# Editing a nanobody against a BadM/Rrf2 family regulator

The starting design was a 115-residue nanobody modelled against a bacterial transcriptional regulator of the BadM/Rrf2 family. Residues are numbered sequentially along each chain, without an antibody numbering scheme.

Target sequence: MKINMETDYALRIMRCIAGRDSVTDAKTVSELVGVSLRFTLKILGKLTAGGVLLSHKGANGGYELSRPADRITMRQIIEIIDGPLVISRCLSENFVCRHENGTDSCDCFFNRVFDEINMTIAAKLDSVTIADAVIGRERAN

Starting nanobody: QVQLQESGGGLVQAGGSLRLSCAASGSSVSDNVVTWYRQAPGKQREWVATMQPNRPPEYASSVEGRFTLSRDNAKNTVYLQMNSLKPEDTAVYYCNLNEGPDQYWGQGTQVTVSS

The two are predicted to dock like this:
């Protein structure tokens, strides 16, 4: 798994919005996070489609969280931007270990090890919320 | 063109059950994020539960274990099964369908739980 720049910015955008008390427009988010308006709008669109933001139209429009910040996890954000969290193609959706057919692309033993690692990573990312990120930023030195 | 219609609200005794429906037209409940919110008089809108494509449903802590989301793709409808209802669950319940930058709301259905 590799966290790309778009995912990093998505996490920062979510933290930015969560740290504000009101609907926040895209230009304000762009300025606060230090990301171009065009790229900010692309990421805001994905986050809205992913169900973690609500968008509001009009002159007083912008974005707000769709649910409390402590109910939005890093895993959710990463999976919205990058898709399902998997470290090996053998962990892809609908994978079935078929040892008897000589399927050489995946091995049941190594797949079990990768699944264990993947579950550990997923559990950690599920344990960190956007609320934690807001608090953590305030306390970082 | 996207329209949402909530139904299934009503008056119920504490401990009872209701099933709310959110029927969509002009957009697919299976492809989009559907969220239930509720708003009691004089209070702010509260997130209740969210259903996303290909992911487990999520619930507010106040309703987890009592409320269950399900979907009928053939009827293009999301259901909120509400069990063990409490007077605190009294509110107007709203369905929201999130279609990228666009979002759509139903008119709401009243749920009243008497003690």

The nanobody engaged the target with both its loops and its framework. CDR3 lay against a target helix and strand, with Asn98, Pro101 and Gln103 hydrogen bonding to target Thr48, Leu53 and Ser55, and Asp102 forming a salt bridge with target Lys57. In CDR2, Glu58 paired with target Arg67 and Gln76, while the Tyr59 backbone bonded to target Arg71. CDR1's Val33 rested on target Gly51. From the framework, Tyr37 met target Leu54 and Ser66, Arg45 paired with target Glu64, and Trp47 lay against target Arg67, Pro68 and Arg71.

All structures and binding effects here were computed, not measured. Each variant was built on the best design so far, the incumbent, and compared with it.

## R55D/G100A

Binding after R55D/G100A was predicted to be weaker. In CDR2, Arg55 had grazed target Gln76 and Glu79, whereas Asp55 held no steady contact. In CDR3, Ala100 packed against target Thr48 and Ala49, which glycine had only brushed. Placing an acid near target Glu79 may have cost more than that packing returned.

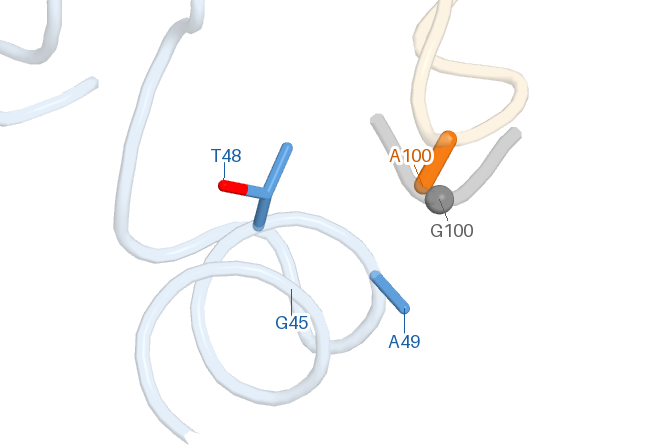
G100A near target Gly45, Thr48 and Ala49, with the old side chain gray, the new one orange and target residues blue. The close-ups each come from a single predicted structure, whose polar contacts are dashed; the description keeps to bonds found in a majority of the models.

## E58H/G100R

The model suggested that E58H/G100R left affinity far lower than before. No reliable pose emerged, so the new contacts could not be read. Histidine lacks the negative charge that Glu58 offered target Arg67, and arginine added a long, charged side chain beside the target helix. Either could have been responsible.

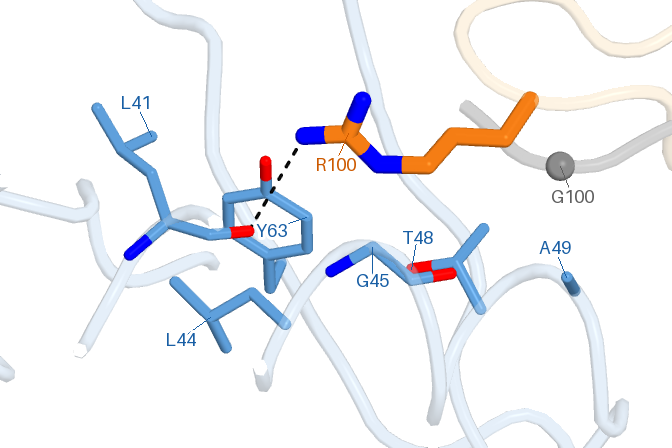
G100R with target Leu41, Gly45, Thr48, Ala49 and Tyr63.

## N96Y/N98A

The CDR3 pair N96Y/N98A gave weaker computed binding. Tyr96 packed on target Leu54, which asparagine had hardly reached, but Ala98 could not make Asn98's hydrogen bonds to the backbone of target Thr48 and Leu53. Binder Pro101 also lost its bond to target Ser55, while Gln103 gained one. The added packing apparently did not cover the polar losses.

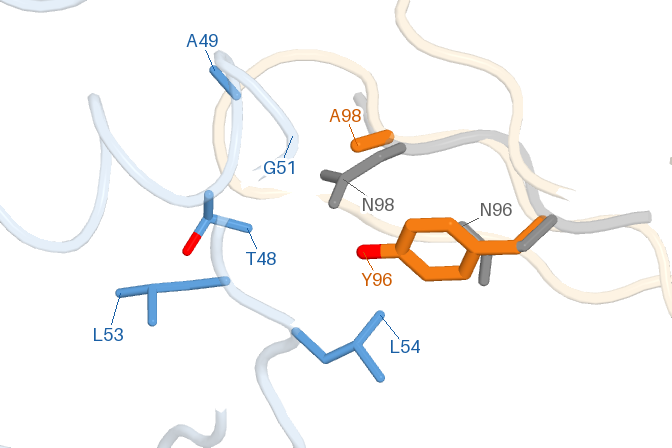
N96Y and N98A near target Thr48, Leu53 and Leu54.

## R55E/N98Y

With R55E/N98Y in place, the binder appeared to fall far behind the incumbent, and its placement became uncertain. Glu55 again put an acid at the position near target Glu79. Tyr98 put a large ring where asparagine had fitted against the target backbone. Repulsion and crowding were both plausible.

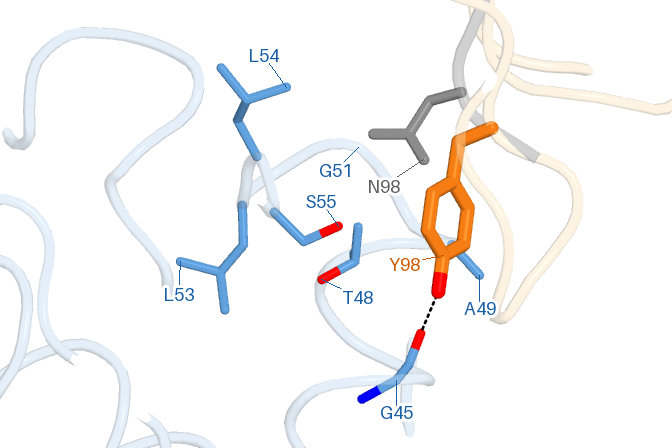
N98Y among target Thr48, Ala49, Leu53 and Leu54.

## N98S/D102G

Predicted binding after N98S/D102G was stronger. Ser98 only skimmed target Thr48 and Ala49, giving up asparagine's hydrogen bonds, and Gly102 gave up the salt bridge to target Lys57. The gains came elsewhere in the binder: Gly100 formed a backbone-to-backbone hydrogen bond with target Ala49, Gln103 packed on target Thr48, and framework Trp105 packed on target Leu54.

Smaller residues may have let CDR3 settle differently, though neither edit was tested alone. This variant became the incumbent.

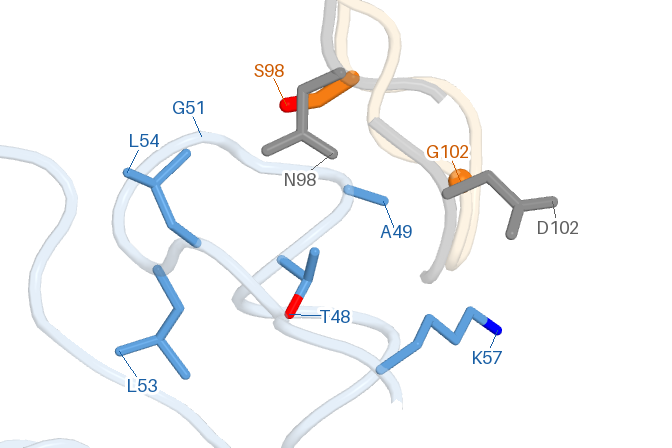
N98S and D102G with target Thr48, Ala49, Leu53 and Lys57.

## E58R/G100Q

The model put affinity after E58R/G100Q far below the incumbent's and could not settle on a pose. Arg58 reversed the charge facing target Arg67, a likely source of repulsion. Gln100 also replaced the glycine whose backbone had just begun bonding to target Ala49.

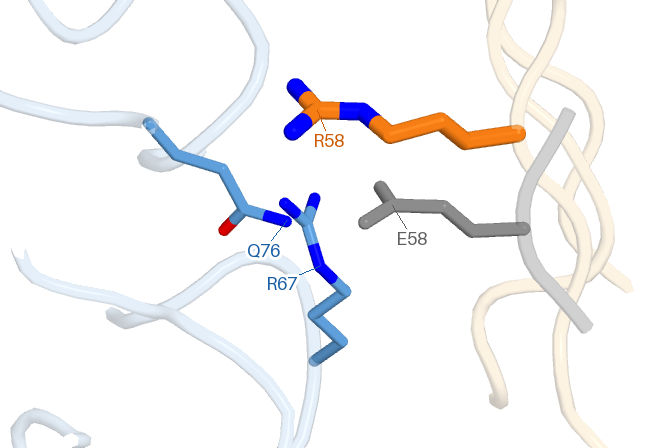
E58R beside target Arg67 and Gln76.

## N96F/G100I

Weaker binding was computed for N96F/G100I. Phe96 packed on target Leu54, and Ile100 traded glycine's backbone bond to target Ala49 for packing against it. Binder Gln103 gained bonds to the backbone of target Thr48, Leu53 and Ser55, but Trp105 lost its hold on target Leu54. Both aromatics tried at binder position 96 had now reached that leucine in variants predicted to be worse, so touching it was no guarantee of a gain.

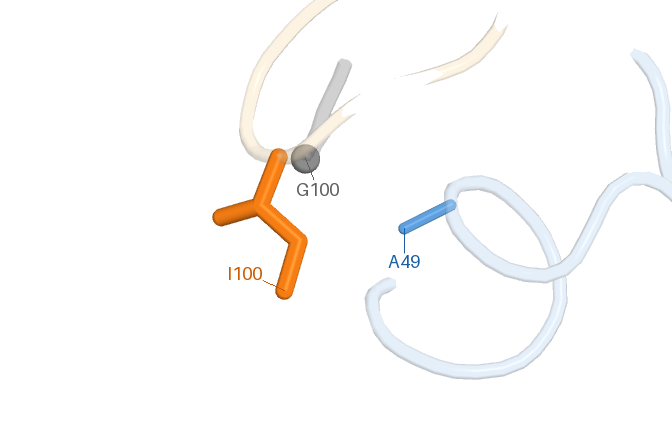
G100I next to target Ala49.

## Q103S

With Q103S alone, the binder appeared to outbind the incumbent. Gln103 had lain against target Thr48 and Leu54. Ser103 instead sat on target Ser55 and made two hydrogen bonds, one through its own backbone and one to the target's. Binder Ser98 also gained a bond to the target Thr48 backbone, and Tyr37 packed on target Ser66.

A short side chain with a hydroxyl probably suited close pairing with the target strand better than a long, flexible amide. The edit was carried forward.

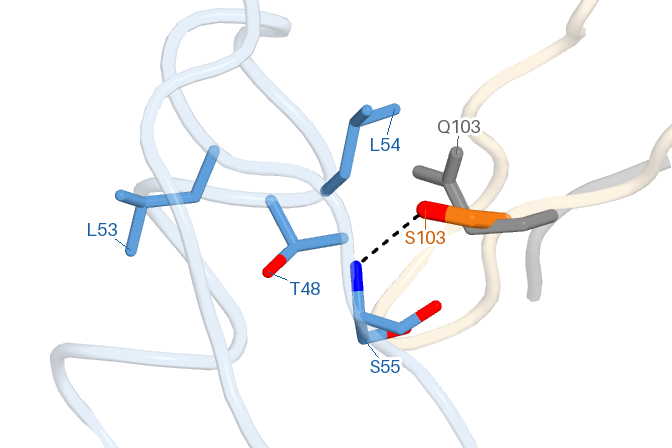
Q103S with target Thr48, Leu53, Leu54 and Ser55.

## Q52F/R55W

Binding after the CDR2 edits Q52F/R55W was predicted to be stronger. Gln52 had only brushed target Gly50 and Arg67, whereas Phe52 packed on that arginine, a common partner for aromatic rings. Arg55 had by now formed a salt bridge with target Glu79. Trp55 exchanged it for a hydrogen bond to the same residue and added packing on target Gln76 and Ile80.

Tryptophan offers a broad nonpolar face and an NH donor, which plausibly suited this mixed patch of helix. The two edits shared the credit, and both joined the incumbent.

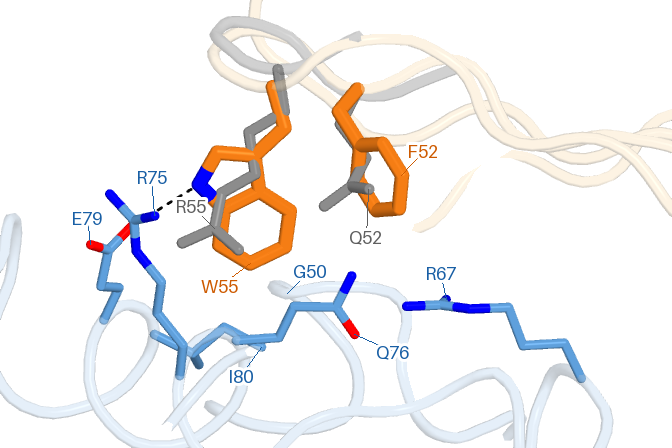
Q52F and R55W with target Arg67, Gln76, Glu79 and Ile80.

## P101D

The model suggested that P101D left affinity about where it was. Asp101 kept proline's hydrogen bond to target Ser55. That bond came from the binder's backbone, which likely explains why so different a side chain was tolerated. The incumbent kept proline.

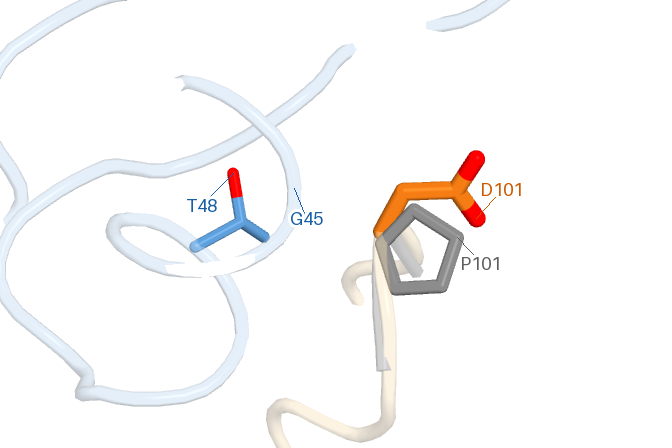
P101D near target Gly45 and Thr48.

## P53I/G100F

Computed binding was essentially unaltered by P53I/G100F. Neither proline nor isoleucine at CDR2 position 53 made steady contact. Phe100 packed on target Gly45 and Lys46, while the bonds from binder Gly100 to target Ala49 and from binder Pro101 to target Ser55 disappeared. New packing may have offset the lost bonds, showing that bulk at position 100 could be accommodated. Neither edit was kept.

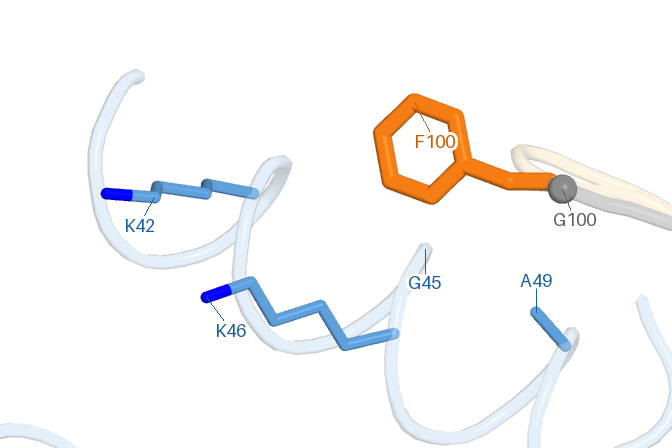
G100F with target Lys42, Gly45, Lys46 and Ala49.

## D31N/V34L

With D31N/V34L, the binder appeared roughly to match the incumbent. Neither CDR1 position had a lasting contact with the target before or after, consistent with modest changes away from the interface. The incumbent stayed as it was.

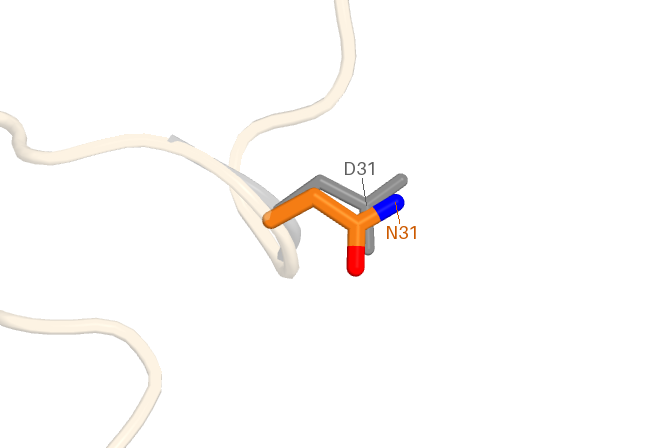
D31N, with no target residue close enough to be drawn.

## T50W/G102T

Predicted binding after T50W/G102T was much weaker, with no dependable pose. CDR2's Thr50 had lightly touched target Arg67, and CDR3's Gly102 had grazed target Thr48 and Ser55. Tryptophan may have crowded the arginine, or branched threonine may have restricted a loop shape that glycine allowed.

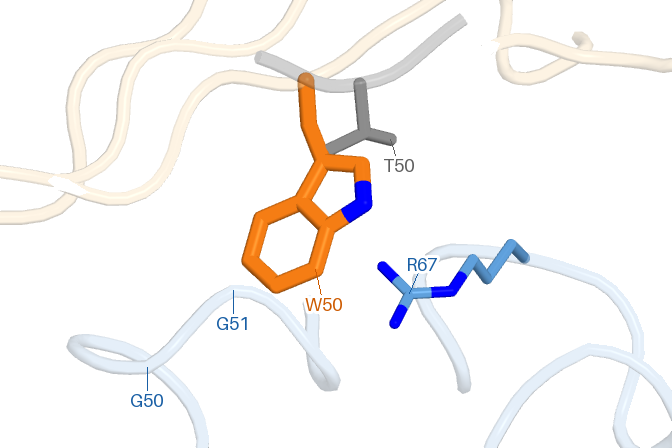
T50W near target Gly50, Gly51 and Arg67.

## Y59F/P101L

The model suggested lower affinity for Y59F/P101L. Phe59 kept the backbone bond to target Arg71, and Leu101 kept the one to target Ser55 while adding packing on target Gly45. The only contact lost was binder Tyr37's packing on target Ser66. These small shifts did not clearly explain the decline.

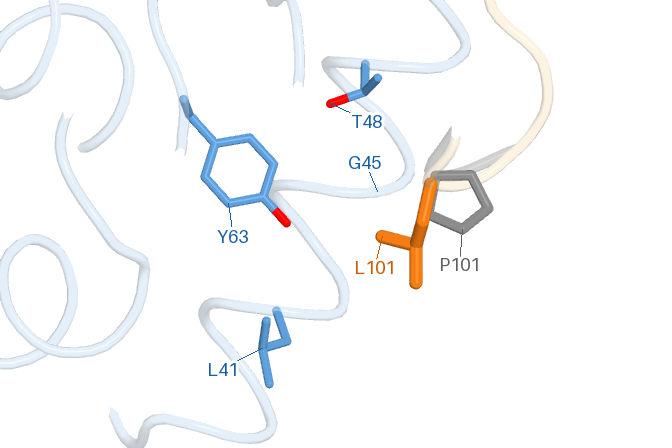
P101L with target Leu41, Gly45, Thr48 and Tyr63.

## T50L/S103G

Far weaker binding was computed for T50L/S103G, and the complex could not be placed with confidence. Leucine put a larger, nonpolar group at the position beside target Arg67. Glycine removed the hydroxyl from the residue that paired with target Ser55, and may have loosened the backbone there too.

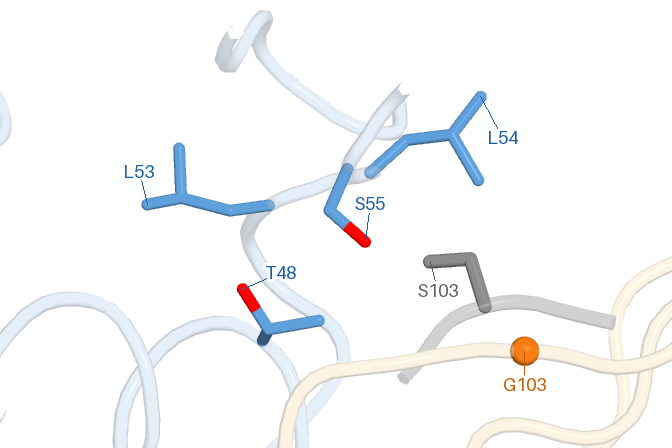
S103G beside target Thr48, Leu53, Leu54 and Ser55.

## V33A/E58Y

With V33A/E58Y, the binder appeared to underperform the incumbent by a wide margin. Ala33 merely skimmed target Ala49, Gly50 and Gly51, where valine had packed on Gly51. Tyr58 bonded to and packed on target Gln76 but lost the salt bridge to target Arg67. Binder Trp55 gained packing on target Glu79, while Ser98 lost its packing on target Ala49.

Keeping a bond to Gln76 was not enough. The missing charge pair was a likely cause, although the trimmed valine may have contributed.

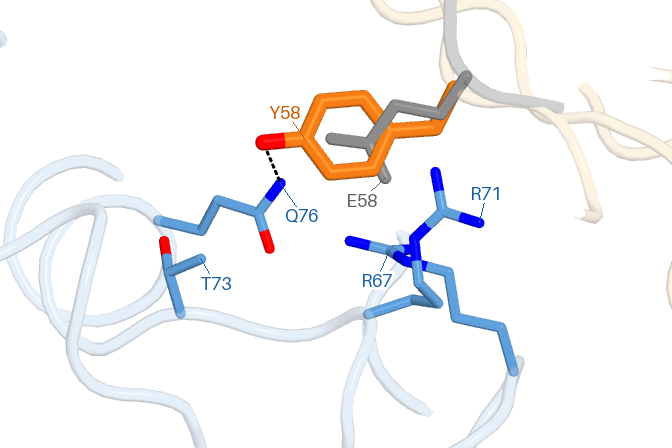
E58Y with target Arg67, Arg71, Thr73 and Gln76.

## E58W/Y59T

Binding after E58W/Y59T was predicted to be much weaker, and no trustworthy pose was found. Tryptophan again removed the acid facing target Arg67, while threonine replaced the residue whose backbone had bonded to target Arg71. The loss of binder Glu58 was a recurring suspect, though never an isolated one.

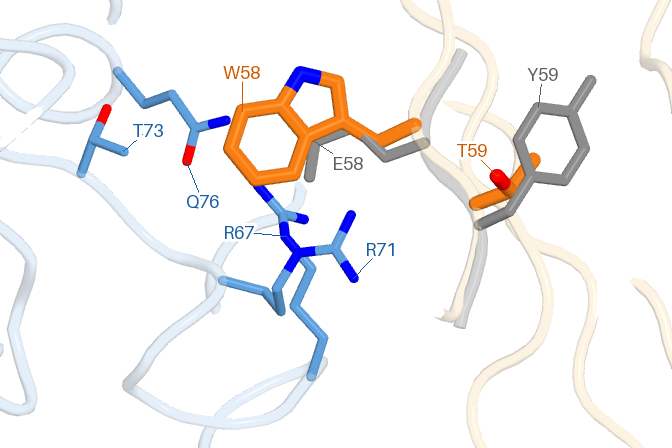
E58W and Y59T with target Arg67, Arg71, Thr73 and Gln76.

## T50E/S98H

The model suggested that T50E/S98H left affinity far lower, again without a convincing pose. Glu50 might have been expected to attract target Arg67, but it could also have crowded the site or repelled binder Glu58. His98 put a ring where serine had bonded to the target Thr48 backbone and packed on target Ala49, echoing the earlier tyrosine.

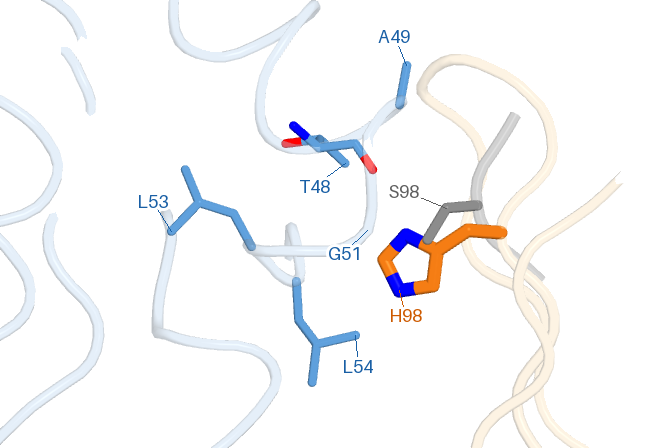
S98H with target Thr48, Ala49, Gly51, Leu53 and Leu54.

## The final design

The best design carried Q52F/R55W/N98S/D102G/Q103S. It was predicted to bind far better than the start, with a confidently modelled interface.

Final nanobody: QVQLQESGGGLVQAGGSLRLSCAASGSSVSDNVVTWYRQAPGKQREWVATMFPNWPPEYASSVEGRFTLSRDNAKNTVYLQMNSLKPEDTAVYYCNLSEGPGSYWGQGTQVTVSS

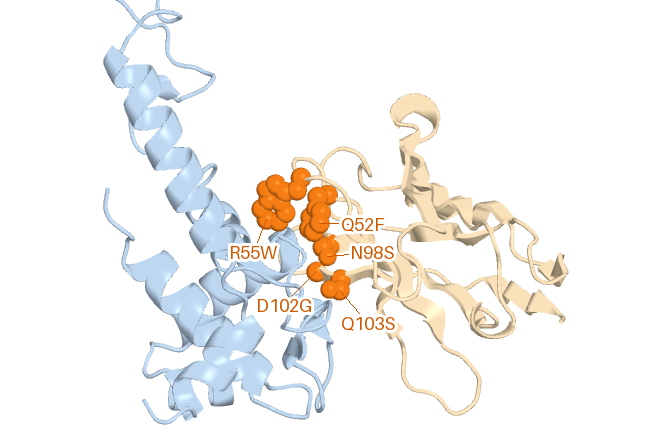
The final complex, with the target pale blue, the binder pale orange and side chains that differ from the start shown as orange spheres.

## What this target wants

Along target Thr48, Ala49 and Ser55, the predictions favored a CDR3 with small residues and backbone hydrogen bonds: Ser98, Gly102 and Ser103, of which only Ser103 was tested alone. Binder Gly100 and Pro101 contributed through their backbones. Variants with phenylalanine at 100 or aspartate at 101 broke even, but other replacements there came in variants predicted to be worse.

Around target Arg67 and the helix bearing Gln76, Glu79 and Ile80, the predictions favored an acid at binder position 58, an aromatic ring at 52 and tryptophan at 55. The Tyr59 backbone and Val33 completed the loop contacts. From the framework, Tyr37 and Trp105 covered target Leu54, Trp47 covered the target's Arg67 loop, and Arg45 paired with target Glu64, though none of these four was edited.

The predictions argued most strongly against replacing binder Glu58, enlarging Thr50 or putting a ring at position 98. They also disfavored acids at 55 and aromatics at 96. Each of these warnings came from paired edits, so it rests on a repeated pattern rather than an isolated test.